# Changing a minibinder against a hemerythrin HHE domain protein

The binder covers a mostly helical surface of a hemerythrin HHE cation binding domain-containing protein from Actinomycetes. Two stretches of the target meet there, presenting aromatic and other hydrophobic side chains among charged ones. The structures and outcomes described here are all model-based predictions, untested by experiment.

Target sequence: MTITDYFTETFRAEHRQVRDLLLALIAAFRAGDPRRISALVSALSAATGPHFRYEEEAMYPVLVSVFGREYVDKLLSDHDGTIRNVRELAELAELYRPADLYWPDEPDEAQAAWGIELTREILPHVSDCDGLSLMVETLPEDDVVHILATRDVARESNLDLLTWAGTVRGRHV

Starting binder, 65 residues: MKRLRRLVKQAAREYARIARKKGTFNYAGLVHYVFFWLKDRGELPNRGISLIAVEFIKEEWKRLQ

In silico complex, binder last:
């Protein structure tokens, strides 16, 4: 197994994990399960933070050198949309935090539908990992090693998505 | 390299037809479509050929604007 094959397999596994979280979150909104909604939004932010971080800090810049800046413009736009939707999901989940664990006897149908829509909008961007992982095959192994090293740092820092985005998107706006 | 350029042009035209009809036309989509199209046909045997294909895809992107 090459270092590139190792990256590709683990990269796809990360995307499957996020996809599974999104599907579980949709189901939790449908079930009106406040504890599960809150836990899944937290898990989603925790999983996507380090993942988006190393993509933007190491993987996308290396792909720009091969394909040009325009290649990543769509990917970065998708990241911005995901950050925005996760922020709104976190606001909805605030109603279900354990310390203020009150949910109306039945969930507001409009809130659940909105939560499902926010979550569904993320799915296409996460599920489209095959194209991106194929492009990594154009990179020399030294670049892949660099991406993996950056991934290790991102995982060690362990910033959730909204915390990390606050540090990088605030500076760019 | 004439064959690879011809195949890239062919795949790029197919992408453009599909993507414009769906309203999803963009550069990353073109890159992904052409690479999968070529890979499925065994036309990307090594990284060197893949990098040449990238340059042809960039040429097609400019032309399709």
């Amino acid at each position: 197994m090459t270092i590139t094959d190792y990256f590709t397999e683990t990269f796809r596994a990360e995307h499957r994990q996020v996809r599974d979280l999104l599907l579980a979150l949709i189901a939790a909104f449908r079930a009106g399960d406040p504890r599960r909604i809150s836990a899944l939004v937290s898990a989603l932010s925790a999983a996507t933070g380090p993942h988006f971080r190393y993509e933007e800090e190491a993987m996308y810049p290396v792909l720009v050198s091969v394909f040009g800046r325009e290649y990543v413009d769509k990917l970065l736009s998708d990241h911005d949309g995901t950050i925005r939707n996760v922020r709104e999901l976190a606001e909805l989940a605030e109603l279900y935090r354990p310390a203020d664990l009150y949910w109306p006897d039945e969930p507001d149908e409009a809130q659940a539908a909105w939560g499902i829509e926010l979550t569904r909008e993320i799915l296409p961007h996460v599920s489209d990992c095959d194209g991106l992982s194929l492009m990594v095959e154009t990179l020399p192994e030294d670049d892949v090693v660099h991406i993996l090293a950056t991934r290790d740092v991102a995982r060690e820092s362990n910033l959730d998505l909204l915390t990390w985005a606050g540090t990088v998107r605030g500076r760019h706006v | 390299m004439k064959r690879l350029r011809r195949l890239v042009k062919q795949a790029a035209r197919e992408y453009a037809r599909i993507a414009r009809k769906k309203g999803t036309f963009n550069y990353a989509g073109l890159v992904h479509y052409v690479f999968f199209w070529l890979k499925d046909r065994g036309e990307l045997p090594n990284r060197g050929i893949s990098l040449i294909a990238v340059e042809f895809i960039k040429e097609e992107w400019k032309r399709l604007q």

The binder's second helix lies across target Phe67, Tyr71, Leu134 and Met135, while its third helix reaches target Val66, Phe67, Glu70 and Thr138. Each step changes the best design so far, initially the starting binder, and is compared with it.

Step 1. Y27R/V31Y/V54M/K58D changes binder residues that all touch target Phe67. Binder Tyr27 and Lys58 also hydrogen-bond to the target backbone, at Phe67 and Val66 respectively. Following these changes, the complex is predicted to be far less stable. No reliable binding arrangement emerges, possibly because so much of the packing around target Phe67 is disturbed at once.

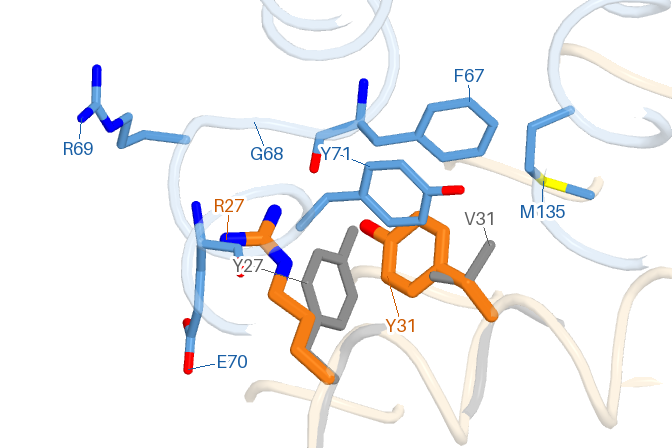
V31Y and Y27R laid onto the earlier pose near target Phe67, Glu70 and Tyr71, with old side chains gray, new ones orange and target residues blue. The close-ups each come from a single predicted structure, whose polar contacts are dashed; some don't hold up in repeat predictions, and the text doesn't count them.

Step 2. Y27K/V31I/R47N/K58V replaces the same backbone-bonding residues, along with binder Val31, which rests against target Phe67, Tyr71 and Met135, and binder Arg47, which hydrogen-bonds to the backbone of target Thr138. If the binder undergoes these changes, the complex is expected to form much less readily. Its geometry is uncertain, but lost backbone hydrogen bonds may contribute.

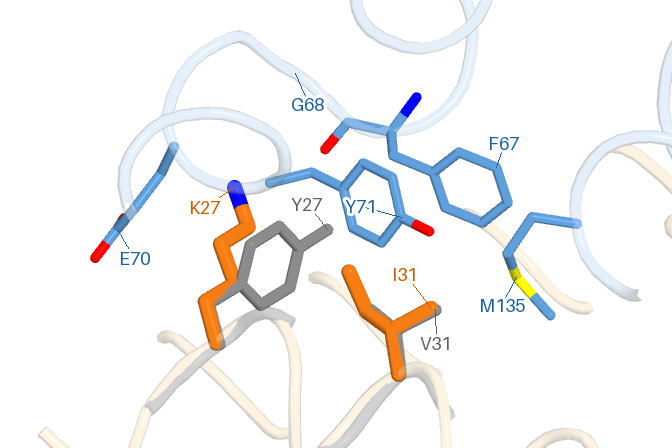
V31I and Y27K overlaid on the earlier pose beside target Phe67, Tyr71 and Met135.

Step 3. F36Y adds a hydroxyl to a second-helix ring that lies against target Asp130, Gly131 and Leu134. Judged against the best design so far, it confers greatly diminished predicted binding. The binder can no longer be placed with confidence. Glycine lets a ring approach a helix closely, so there may be neither room nor a hydrogen-bond partner for the hydroxyl.

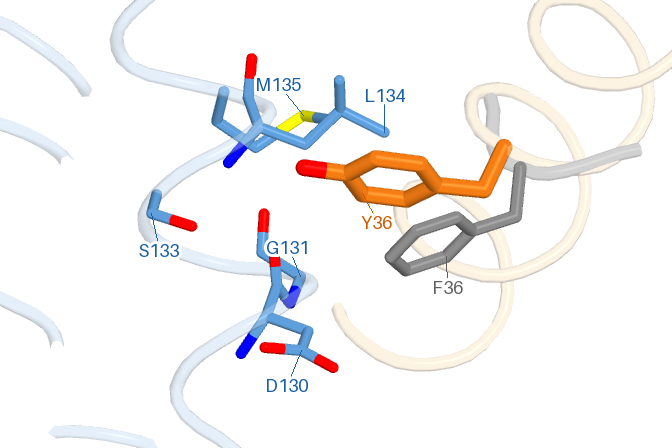
F36Y overlaid on the earlier pose beside target Asp130, Gly131 and Leu134.

Step 4. F36N/R47F/K58D replaces that same ring and the third-helix residues bonded to the backbone of target Thr138 and Val66. The combination is a large predicted loss for binding, with no dependable structure to inspect. Small, polar asparagine probably covers target Leu134 poorly, and a phenylalanine side chain cannot supply arginine's hydrogen bond.

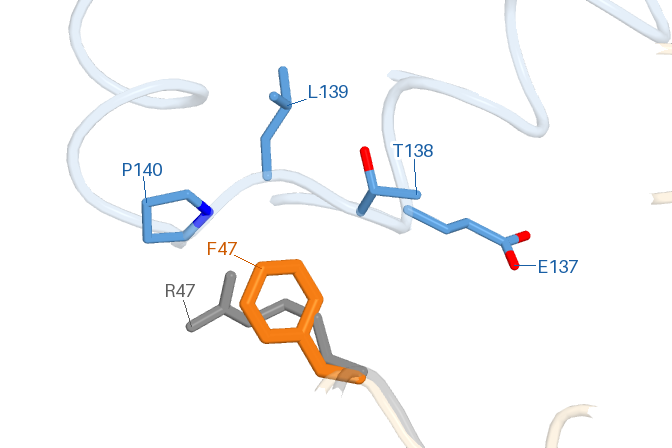
R47F overlaid on the earlier pose near target Thr138 and Pro140.

Step 5. H32Y/F36N/R47S again changes binder Phe36 and Arg47, together with binder His32, which hydrogen-bonds to target Tyr71 and touches target Gly131 and Met135. After these changes, the binder is expected to bind far more loosely. Its placement is unresolved, though tyrosine may be too long for the space histidine fills between the two target stretches.

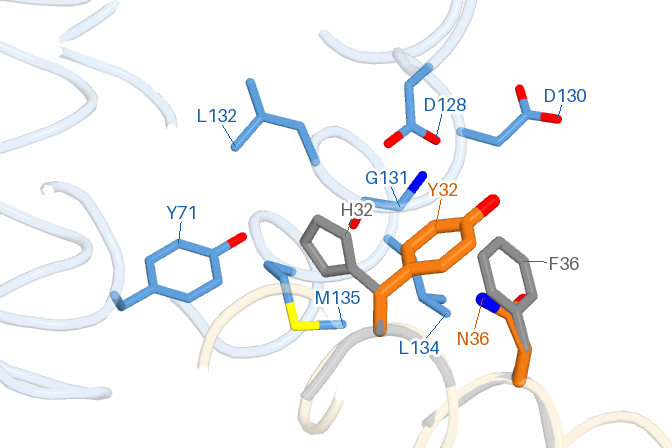
H32Y and F36N overlaid on the earlier pose near target Tyr71, Gly131 and Leu134.

Step 6. Y27F/A28V/V31Y changes second-helix residues that all contact target Tyr71. Following these changes, the modelled complex is much less stable, and its contacts cannot be trusted. Phenylalanine lacks tyrosine's hydrogen-bonding hydroxyl, and the other two replacements add bulk that could crowd the target ring.

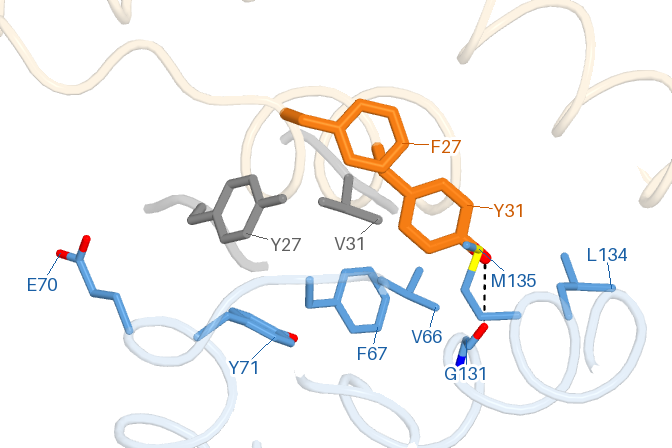
V31Y and Y27F with target Phe67, Glu70, Tyr71 and Met135.

Step 7. V31Y/F35V/R47V/K58I changes binder Val31, Arg47 and Lys58 again, plus binder Phe35, which covers target Leu134, Met135 and Thr138. With these changes, the complex is predicted to form far less readily, and no convincing arrangement is found. Valine at position 35 would probably leave a hydrophobic gap, while neither new third-helix side chain can hydrogen-bond.

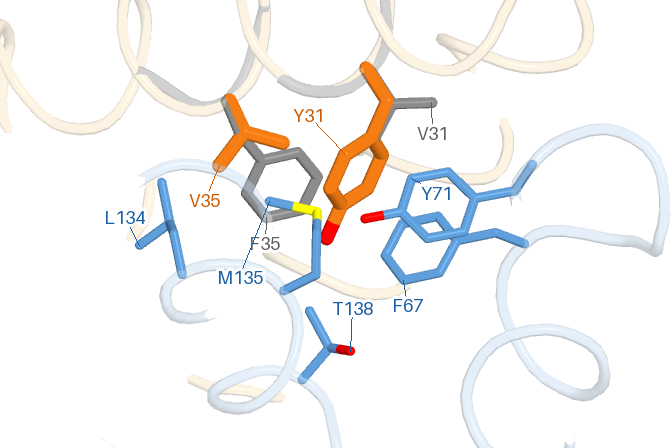
V31Y and F35V overlaid on the earlier pose near target Phe67, Leu134 and Met135.

Step 8. V31I/H32D/R47I alters two binder neighbours of target Tyr71 and Met135, and the arginine beside target Thr138 and Pro140. Against the best design so far, it confers sharply diminished computed binding. The new contacts are unknown, but burying aspartate's charge against a largely hydrophobic surface is a plausible cost.

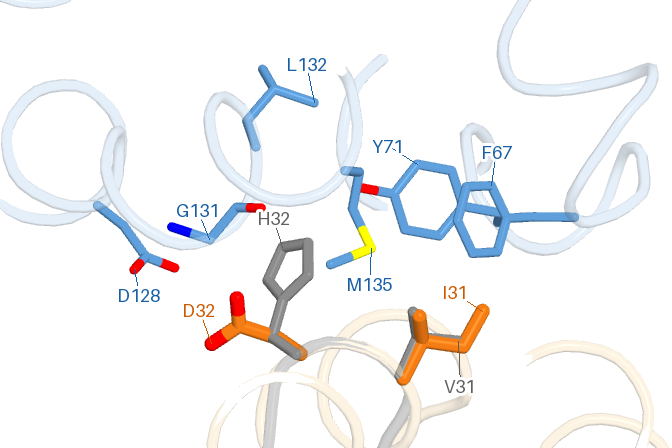
H32D and V31I overlaid on the earlier pose near target Tyr71, Asp128 and Met135.

Step 9. V31I/F35A/F36Y/R47S changes both binder rings that touch target Leu134, along with binder Val31 and Arg47. The set is a heavy predicted loss for binding and leaves the binder without a clear position. F36Y was enough for such a loss in step 3, so little can be learned about its companions.

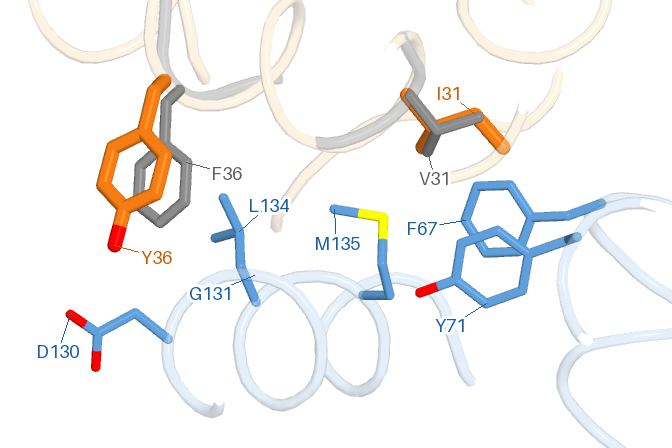
F36Y and V31I overlaid on the earlier pose near target Tyr71, Gly131 and Leu134.

Step 10. Y27H/A28Y/F36L/K58A replaces two binder residues on target Tyr71, the ring over target Gly131 and the lysine bonded to target Val66. Afterwards, the binder is predicted to bind much more loosely. No trustworthy interface shows why, although losing both the flat ring and the lysine's hydrogen bond could matter.

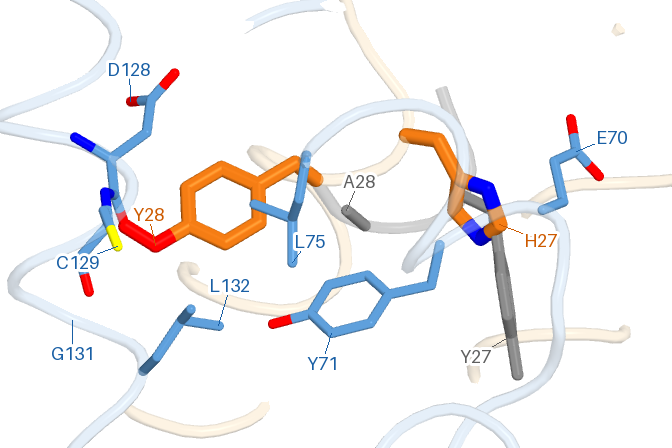
A28Y and Y27H with target Glu70, Tyr71, Leu75 and Asp128.

Step 11. Y27I, still made on the starting binder, replaces the tyrosine that hydrogen-bonds to the backbone of target Phe67 and leans on target Glu70 and Tyr71. Following Y27I, the complex is predicted to be more stable, and the change is carried forward. Isoleucine keeps the packing without the hydrogen bond. Binder Asn26 now reaches target Lys74, and binder His32 reaches target Leu132, while binder Val31, Phe36 and Arg47 lose touch with target Met135, Asp130 and Pro140 respectively. The binder may settle into a better overall fit, and that hydrogen bond appears dispensable.

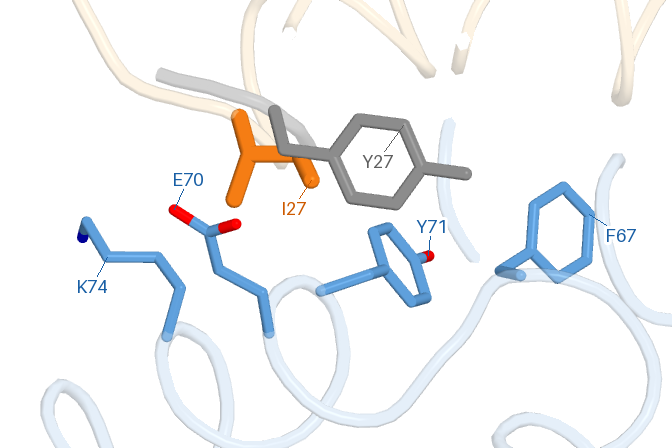
Y27I with target Phe67, Glu70, Tyr71 and Lys74.

Step 12. V31F/F35K/K58R changes the binder's valine on target Phe67 and Tyr71, its ring on target Leu134 and Met135, and its lysine at target Val66. If the binder takes these changes, the complex is expected to form far less readily. No credible arrangement results. Crowding at position 31 and a charge facing hydrophobic residues at position 35 are both possible causes.

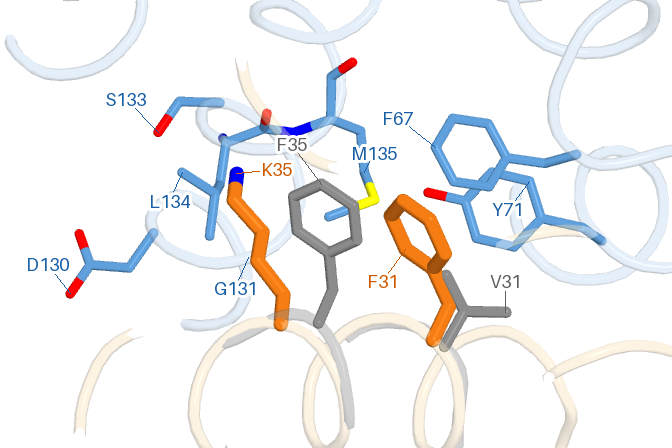
V31F and F35K overlaid on the earlier pose near target Phe67, Tyr71, Leu134 and Met135.

Step 13. I27Y/A28Q/V31A changes three binder residues around target Tyr71, which also touch target Glu70, Lys74 and Phe67 respectively. Judged against the best design so far, it confers diminished predicted binding. Binder Tyr27 regains its backbone hydrogen bond, but the contacts gained by binder Asn26 and His32 in step 11 disappear. Binder Gln28 touches target Tyr71 and Leu75, and binder Ala31 reaches only target Phe67. Undoing Y27I and thinning the packing at position 31 may both contribute.

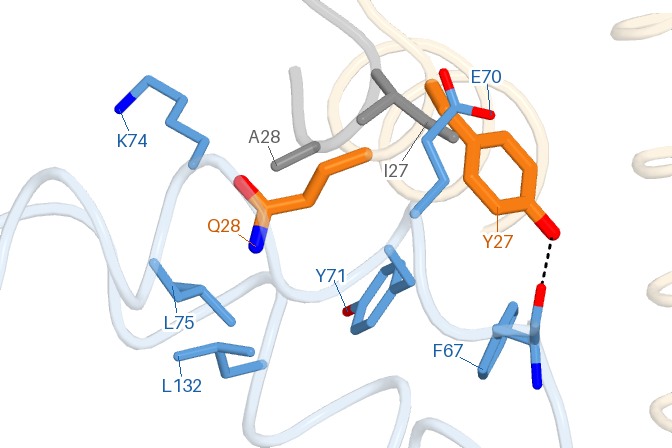
I27Y and A28Q with target Phe67, Tyr71 and Leu75.

Step 14. V31Y/H32L/K39Y/W61K changes two binder residues on target Tyr71, plus binder Lys39, which forms a salt bridge with target Glu137, and binder Trp61, which hydrogen-bonds to target Glu70. The set is a large computed loss for binding, with no well-defined complex. Every variant with an aromatic residue at binder position 31 has fared this way, suggesting limited room, although other changes always came along.

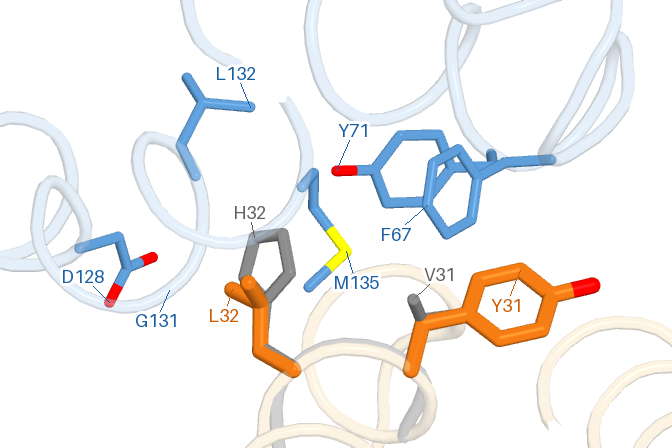
H32L and V31Y overlaid on the earlier pose near target Phe67, Tyr71 and Met135.

Step 15. I27Y/A28F/P45K changes binder Ile27, on target Glu70 and Tyr71, binder Ala28, on target Tyr71 and Lys74, and a binder loop proline with no lasting target contact. After these changes, the binder is predicted to bind tighter, and all three are kept. Binder Phe28 spreads across target Tyr71, Lys74, Leu75 and Asp128. Binder Tyr27 bonds to the backbone of target Phe67 again, and binder Phe35 now touches that residue too, while the extra contacts of binder Asn26 and His32 lapse. The new ring probably fills space that alanine left empty, but its effect is not isolated, and binder Lys45 could help without touching the target.

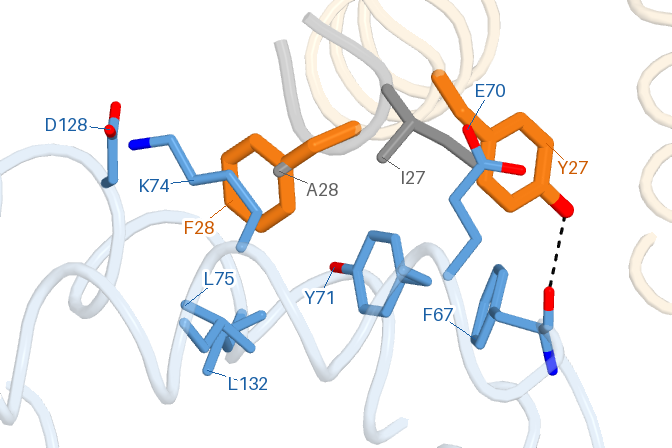
A28F and I27Y with target Phe67, Tyr71, Lys74, Leu75 and Asp128.

Step 16. A16E/F28Y/K45P adds a hydroxyl to that new ring and changes two binder residues off the interface, in the first helix and the loop. Following these changes, the modelled complex is less stable. Binder Tyr28 keeps the ring's contacts and adds a hydrogen bond to target Asp128, but binder His32 leaves target Met135 and binder Phe35 leaves target Phe67. The bond may not repay the lost packing and the cost of stripping water from polar groups, though the other two changes could also be responsible.

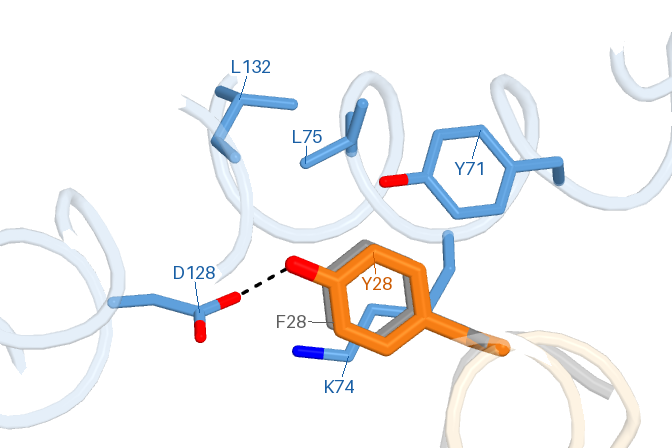
F28Y with target Tyr71, Lys74, Leu75 and Asp128.

Step 17. F28M/S50N/K58V replaces the same ring, a third-helix serine that only grazes target Thr138, and the lysine at target Val66 and Phe67. With these changes, the complex is expected to form much less readily. Binder Met28 retains only target Tyr71 and Leu75, and binder Val58 makes no persistent contact. Binder Asn50 meets target Thr138 as binder Arg47 loses its packing there. Reduced coverage at both positions 28 and 58 is a likely explanation.

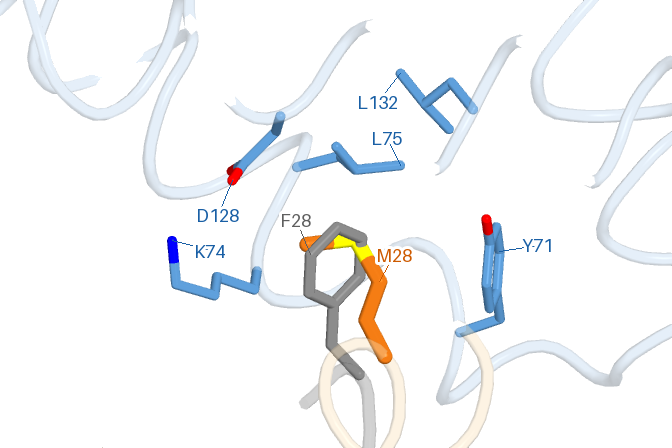
F28M with target Tyr71, Lys74, Leu75 and Asp128.

Step 18. R13K/K21S/K39R/I52K changes binder Lys39, which lies on target Leu134 and pairs with target Glu137, and three residues in the binder's first and third helices that make no regular target contact. Judged against the best design so far, it confers improved predicted binding, and all four changes are kept. Binder Arg39 stays on target Leu134, now joined by binder Leu44, but loses the salt bridge and sits near the like charge of target Arg12. These contacts do not readily explain the gain.

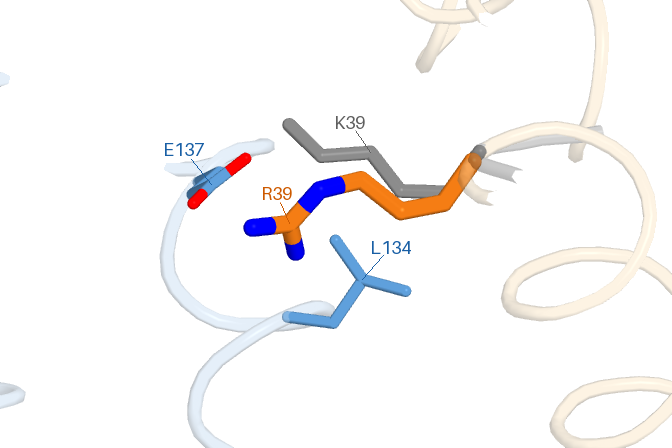
K39R with target Leu134 and Glu137.

The best design overall comes from step 18 and is predicted to bind far better than the start, with a confidently modelled interface. Its net changes are R13K/K21S/A28F/K39R/P45K/I52K, position 27 having returned to tyrosine.

Final binder: MKRLRRLVKQAAKEYARIARSKGTFNYFGLVHYVFFWLRDRGELKNRGISLKAVEFIKEEWKRLQ

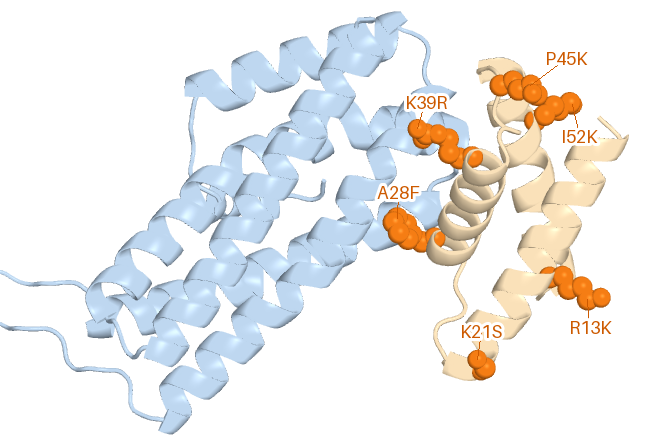
The whole final complex, with the target pale blue, the binder pale orange and side chains that differ from the start as orange spheres.

Against this target, the predictions favor a binder helix that lays a closely fitted, largely aromatic face across target Phe67, Tyr71, Gly131, Leu134 and Met135. On the binder, that means phenylalanine at 28, a compact valine at 31, histidine at 32 to hydrogen-bond with target Tyr71, and phenylalanines at 35 and 36. Position 27 accepts tyrosine or isoleucine, and position 39 accepts lysine or arginine, whose long side chains rest on target Leu134. On the third helix, the favored designs keep binder Val54 for packing and binder Arg47 and Lys58 for hydrogen bonds to the target backbone.

The clearest thing to avoid is tyrosine at binder position 36, which alone causes a large predicted loss. The predictions also disfavor resizing Val31, replacing His32, putting small or charged residues at 35, and giving up Arg47 or Lys58, although these warnings about the binder all rest on changes made in combination.